User: My target is a DUF971 domain-containing protein from Alphaproteobacteria, possibly just one domain of it: MLEIAFDDGSRFTYPAELLRVESPSADVQGHGPSQKVTPAGKRSVAITAVEPVGNYAIRITFDDGHSTGIYSWTDLHDRFGTGQEQLWNDYLRRIAEQGLER

The starting binder is a nanobody, numbered sequentially along its chain: QVQLVETGGGSVQAGDSLTLSCAASERTISNYAVGWYRQVPGKEREPVAALSSDGGIINYADSVEGRFTISRDNAKNTMYLRMSSLKPEDTAVYYCAAGGAWLGTRDYDYWGQGTQVTVSS

Backbone model:
């Protein structure tokens, strides 16, 4: 669980699994929607490091060795923050459609 | 050289609360990310909670989320781990760590000696 406070007074909590399976890394998102990967088996993943990338993003390292995701503050606020419920429900749908387990 | 000293460990019953303190010698910890780790004998040390240097980013292990709270008092050069609803599986040696400005760096610069927490059923 990652927690971030923003200057507009909002505060979001992010499950490590959500950040991992929707990582902005090309290994997950690909170069277009048809190339997007649906990572499975990440229910117990943990965050091991969070590091700055300039003034506009962070890089998150997970205990499964994934460290290539660069999370912009805009994405953390919008896509993973206010949009978190939709993002998670879309992932659960893709897991079910592909016959995978979390 | 910064030294970290944990206090507040001990034996408690399941469901009890306990607060650990980590005091830093001779330097302010306000410039560092800080964290708590725990180790059960025969297992690897695992992260419990971490707090960025500016306090804007916090990470908790899933097993303690909602039960533990990390905080810091920069005036006292001390960080805390408030543990509530303790379970027998929380039994471990707890270590505080400090270094860098961001959470969970691969190598923290400073580590405490550890304090034992024992939770009886």
């Amino acid at each position: 669980m990652l927690e971030i406070a923003f200057d507009d007074g909002s505060r979001f909590t992010y499950p490590a699994e959500l950040l991992r399976v929707e990582s902005p890394s090309a290994d997950v998102q690909g170069h277009g929607p048809s190339q997007k990967v649906t990572p499975a088996g990440k229910r117990s993943v943990a965050i091991t490091a969070v590091e700055p990338v300039g003034n506009y993003a962070i890089r998150i390292t997970f205990d499964d060795g994934h460290s290539t995701g660069i999370y912009s503050w805009t994405d953390l606020h919008d896509r993973f923050g206010t949009g978190q419920e939709q993002l998670w429900n879309d992932y659960l749908r893709r897991i079910a459609e592909q016959g995978l387990e979390r | 050289q910064v030294q970290l000293v944990e206090t507040g460990g001990g034996s408690v019953q399941a469901g009890d609360s306990l607060t650990l303190s980590c005091a830093a010698s001779e330097r302010t910890i306000s410039n560092y990310a800080v964290g708590w780790y725990r180790q059960v004998p025969g297992k690897e040390r695992e992260p419990v909670a971490a707090l960025s240097s500016d306090g804007g980013i916090i990470n908790y292990a899933d097993s303690v989320e909602g039960r533990f709270t990390i905080s810091r008092d920069n005036a006292k050069n001390t960080m805390y781990l408030r543990m509530s609803s303790l379970k027998p599986e929380d039994t471990a040696v707890y270590y505080c760590a400090a270094g860098g400005a961001w959470l969970g760096t691969r190598d923290y610069d400073y580590w405490g000696q550890g304090t034992q927490v024992t939770v009886s059923s």

How does it sit on the target?

Advisor: The prediction finds no reliable placement for it. All structures and binding outcomes here are computed, not measured. Each step mutates the template, meaning the best binder so far.

User: Suppose I58G+N59T+T105I were present. Would the nanobody become a poorer binder?

Advisor: Yes, a poorer one is predicted. CDR2 loses a branched side chain and an amide, while CDR3 becomes more hydrophobic. Neither version docks convincingly, so contacts cannot explain the drop.

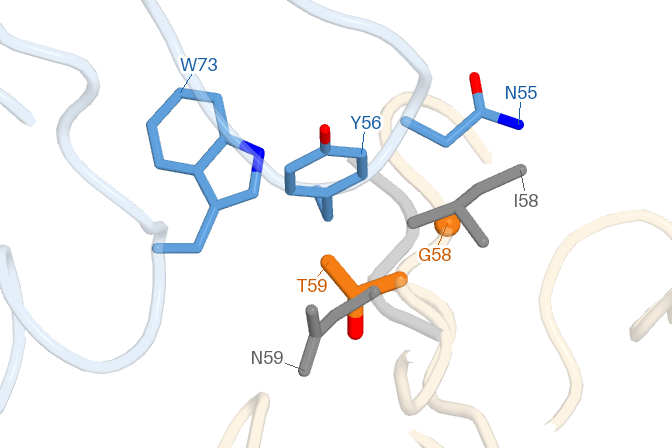
N59T+I58G near target N55, Y56 and W73, with the old binder laid onto the new pose; old side chains are gray, new ones orange and target residues blue. Dashes in these pictures mark polar contacts in a single prediction; a bond that most other predictions lack is treated as absent in the text.

User: Is binding lower or higher after I58L alone?

Advisor: Lower, by prediction. Leucine only moves the branch point of this CDR2 side chain, and the placement stays uncertain.

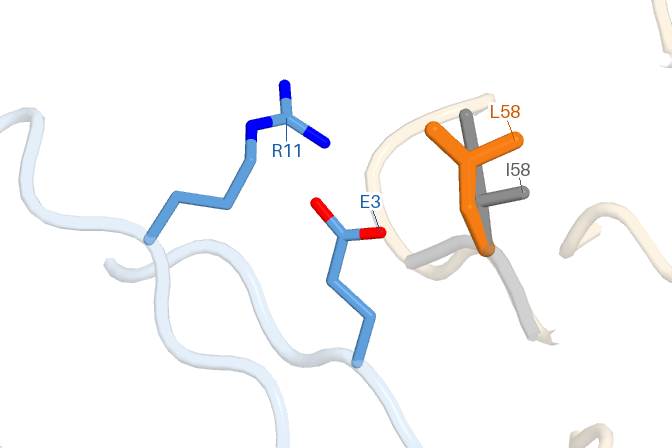
I58L near target E3 and R11, with the old binder laid onto the new pose.

User: Is binding gained or reduced with I57P?

Advisor: Reduced, in the model. Proline restricts the CDR2 backbone and removes a hydrogen-bond donor, but without a dependable pose the cause is unclear.

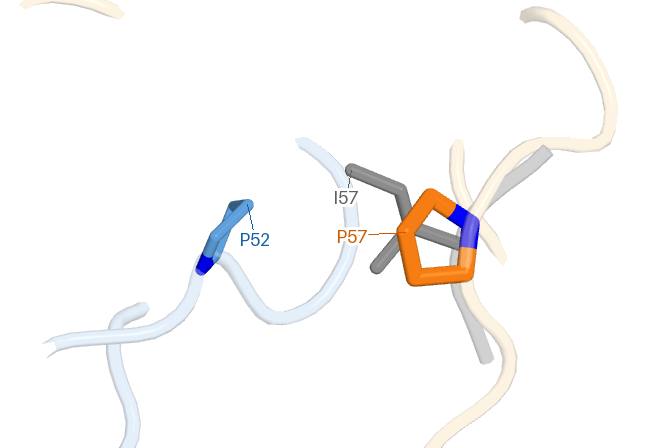
I57P near target P52, with the old binder laid onto the new pose.

User: True or false: I57T+L103F+G104D strengthens binding.

Advisor: False; predicted binding weakens. A hydroxyl in CDR2 plus a ring and a negative charge in CDR3 still yield no settled interface. The starting design remains the template.

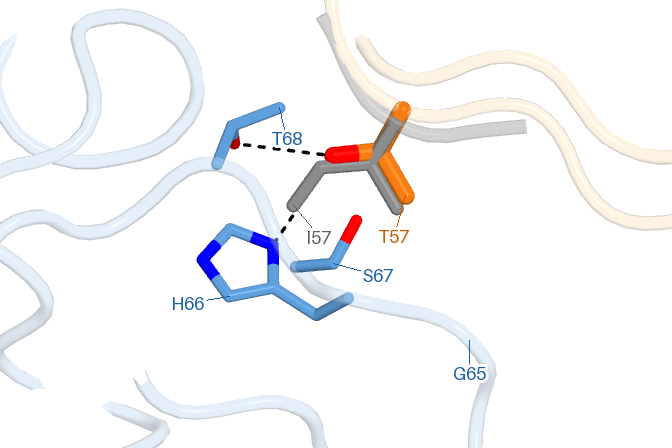
I57T near target G65, H66, S67 and T68, with the old binder laid onto the new pose.

User: Is the S53A+G104N version a better binder than the template?

Advisor: Yes, it is predicted to be far better, and it becomes the template. A defined pose appears, with backbone hydrogen bonds from binder G56, L103 and T105 to target A5, V50 and T48, respectively. The mutated residues themselves touch little: A53 in CDR2 has no lasting contact, and N104 in CDR3 only grazes target T48 and A49. They may help by shaping the loops, though neither can be credited alone.

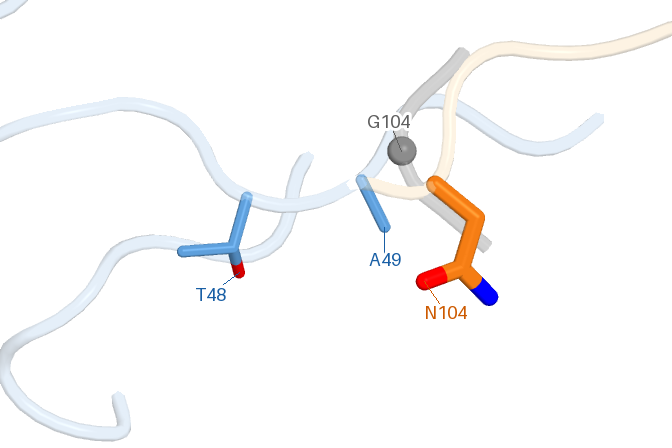
G104N beside target T48 and A49.

User: Would adding G56R+I57E+L103G make it a poorer binder?

Advisor: Yes, far poorer in the prediction, and the defined pose disappears. Binder G56 loses its bond to target A5, I57 its packing on target L2, and L103 both its bond and its packing with target V50. Replacing two hydrophobic side chains with a charge and a glycine plausibly undermines both loops at once.

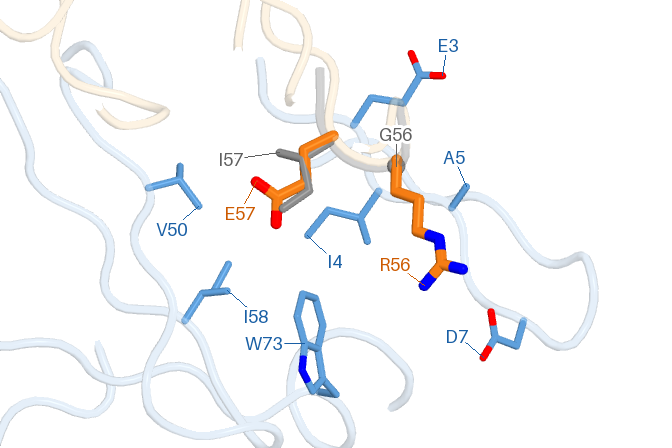
I57E+G56R laid onto the earlier design's pose, with target E3, I4, A5, D7, V50, I58 and W73.

User: Does binding end up lower or higher after N104Q+T105H?

Advisor: Lower, as computed. Binder Q104 brushes target T48 and E51 instead of T48 and A49. H105 keeps the backbone pairing and packing with target T48, but lacks a further hydrogen bond that threonine makes to that residue's backbone. That loss may contribute, as may the longer amide at 104.

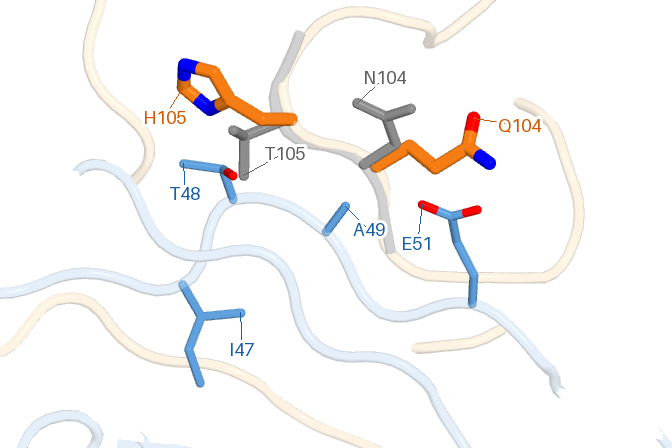
T105H+N104Q beside target I47, T48, A49 and E51.

User: Does G56P+N59Y+L103F gain or reduce binding?

Advisor: It reduces predicted binding. Binder P56 keeps the backbone bond to target A5. Y59 skims only target M1, whereas asparagine also reaches L2 and I47. F103 holds on to target V50 and adds packing on I47, and binder W102 gains contact with target E51. These contacts do not readily explain the decline.

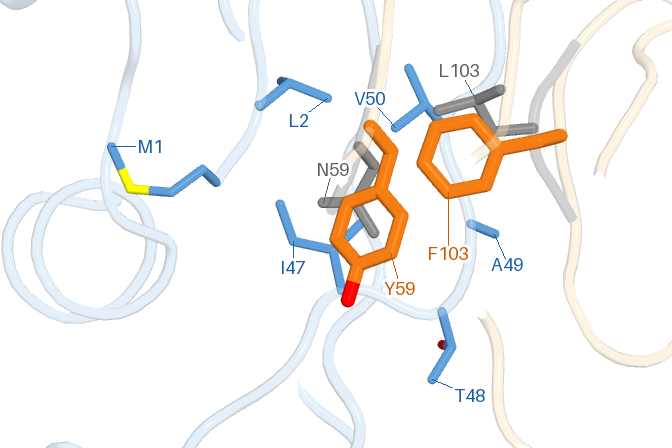
L103F+N59Y beside target M1, L2, I47, T48, A49 and V50.

User: True or false: G56V+L103G+N104G strengthens binding.

Advisor: False; modelled binding gets much weaker. The pose is no longer reliable, and the backbone bonds to target A5 and V50 go with it. Adjacent glycines could leave CDR3 too flexible to lie along the target's strand, although the valine may also play a part.

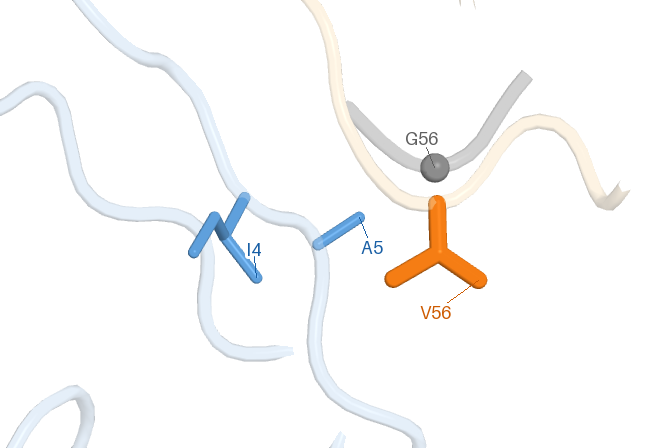
G56V beside target I4 and A5.

User: Does G56K alone give a better binder than the template?

Advisor: Yes, a better one by prediction, and it is carried forward. Binder K56 preserves glycine's backbone bond to target A5 and adds a salt bridge to target D7. Its long, positive side chain reaches that acidic loop residue, which probably explains the gain. Arginine is positive too, so the collapse with G56R may owe more to the two mutations accompanying it.

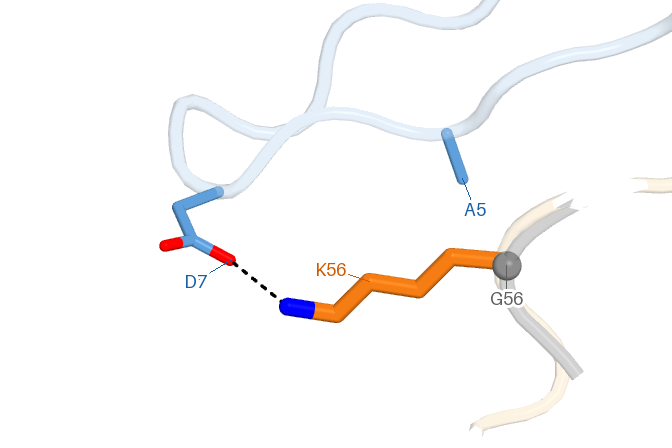
G56K beside target A5 and D7.

User: Suppose S52T+L103I+T105Y were added. Would that be a poorer binder?

Advisor: No, it is expected to be a better one, and it becomes the template. Binder T105 only grazes target T48 in the K56 design, whereas Y105 packs on target I47 and T48 and pairs with the T48 backbone. I103 keeps the backbone bond to target V50 but loses leucine's packing there. Position 52 in CDR2 has no consistent contact either way. The broad tyrosine ring is the likeliest contributor, but it is not tested alone.

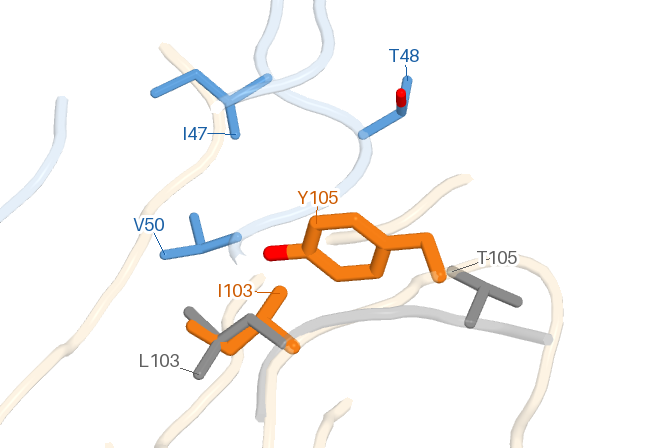
L103I+T105Y beside target I47, T48 and V50.

User: Is binding lower or higher after I57V+Y105K?

Advisor: Much lower, the prediction says, and the pose shifts. Binder I57 rests against a hydrophobic cluster of target L2, I4, V50 and W73, while the shorter valine reaches only I4. K105 keeps none of tyrosine's contacts, and binder N104 comes off target A49. Both loops seem to lose their nonpolar grip, in unknown shares.

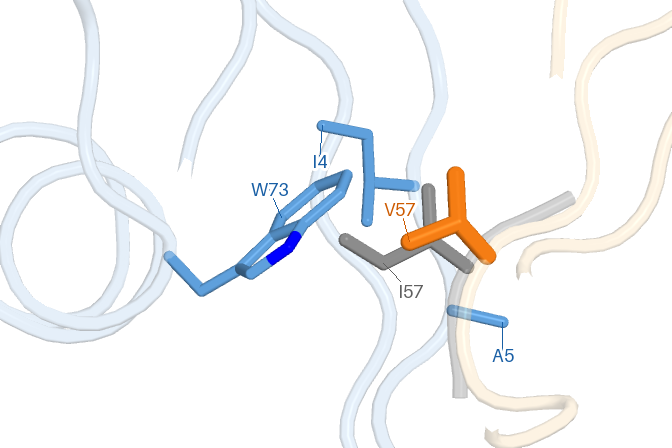
I57V near target I4, A5 and W73, with the old binder laid onto the new pose.

User: Is binding gained or reduced with N31D?

Advisor: Neither; predicted binding is essentially unchanged, so the template stays. This CDR1 position makes no steady contact as either amide or acid, which probably explains why the charge matters little.

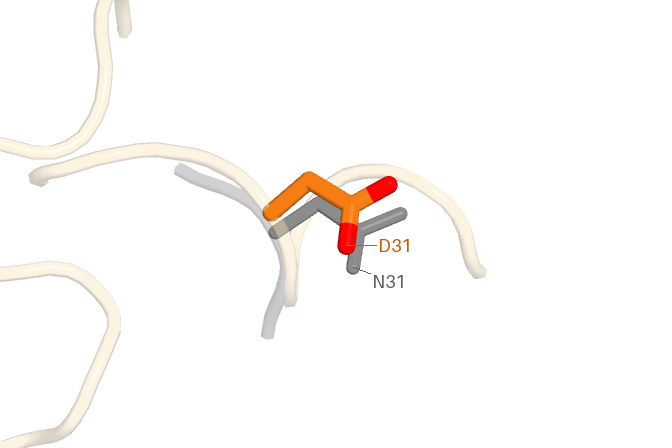
N31D, with no target residue close enough to draw.

User: True or false: I58N+I103F+Y105N strengthens binding.

Advisor: False; computed binding is far weaker. Binder N58 keeps its contacts with target E3 and adds a hydrogen bond, F103 packs on target A49 and V50, and binder W102 gains target W73. However, N105 retains only target T48, giving up I47, and binder I57 loses target V50. Those hydrophobic losses may outweigh the additions, but no single mutation can be blamed.

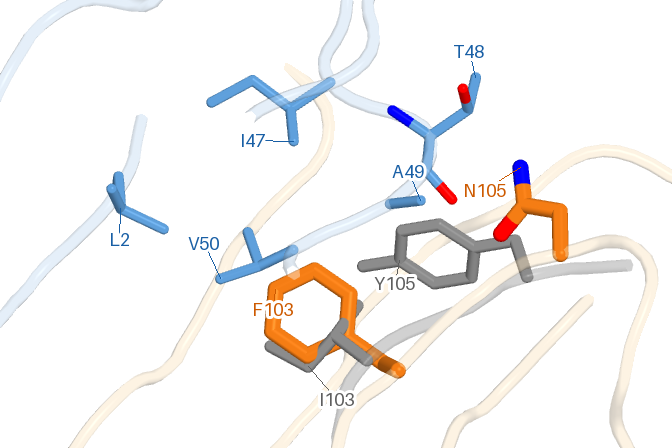
I103F+Y105N beside target L2, I47, T48, A49 and V50.

User: With the current template, is the I58L version a better binder?

Advisor: No, they are predicted to be on par, and isoleucine stays. Both residues pack on target E3 and pair with its backbone, so the exact branching seems unimportant in this pose. The earlier drop with I58L belongs to a design with no settled interface.

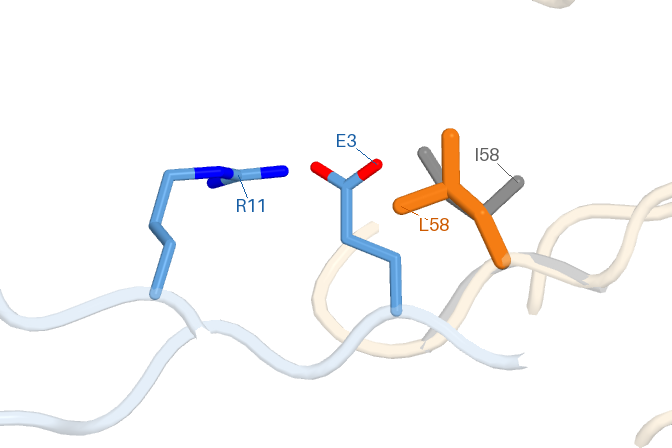
I58L beside target E3 and R11.

User: Would T28S+N31D+V34I make it a poorer binder?

Advisor: No, it is modelled as about as good as before, and the template is kept. All three positions lie in CDR1, and none engages the target consistently before or after mutation.

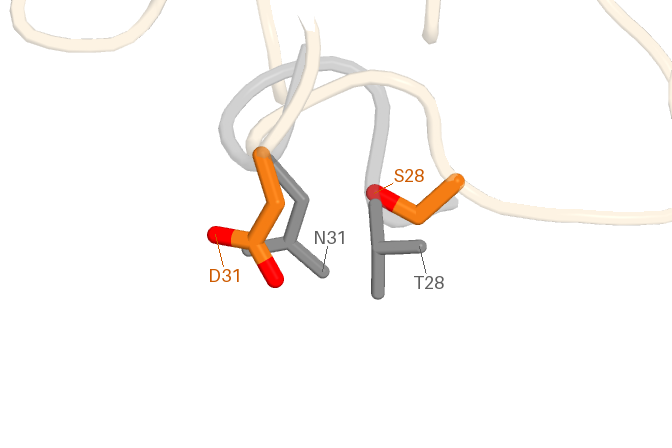
T28S+N31D, with no target residue close enough to draw.

User: Which design is best overall?

Advisor: The one carrying S52T+S53A+G56K+L103I+G104N+T105Y, which has a confident modelled interface and is predicted to bind far better than the start: QVQLVETGGGSVQAGDSLTLSCAASERTISNYAVGWYRQVPGKEREPVAALTADGKIINYADSVEGRFTISRDNAKNTMYLRMSSLKPEDTAVYYCAAGGAWINYRDYDYWGQGTQVTVSS

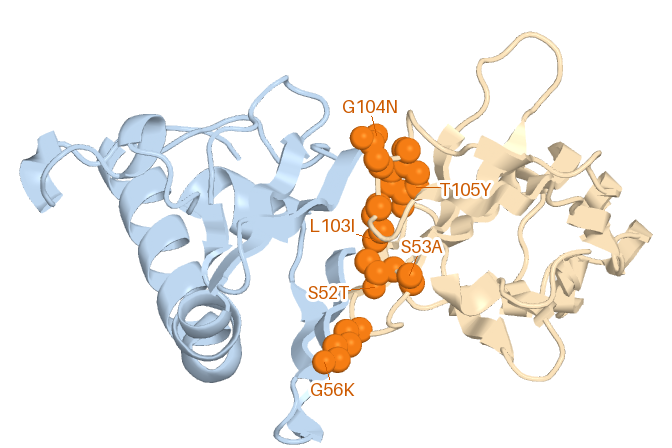
The whole final complex, with the target pale blue, the binder pale orange and side chains that differ from the start as orange spheres.

User: What does this target want from a binder?

Advisor: The predictions favor backbone pairing along two stretches of target strand. Binder K56, I58 and framework Y60 bond to target A5, E3 and M1, respectively, while binder I103 and Y105 bond to target V50 and T48.

Around that pairing, they favor lysine at binder 56 to reach target D7, and isoleucine at 57 against target L2, I4, V50 and W73. Binder 58 accepts isoleucine or leucine. In CDR3, the best design has W102 against target V50, E51, P52 and I58, an aliphatic residue at 103, asparagine at 104 on target A49, and tyrosine at 105 covering target I47 and T48. Binder N59 and framework E65 add packing on target I47 and M1, respectively.

The CDR1 mutations tried offer no predicted gain. The predictions disfavor combinations that shrink or charge binder 57, put glycine or phenylalanine at 103, or replace Y105 with lysine or asparagine, though each of these is seen only alongside other mutations.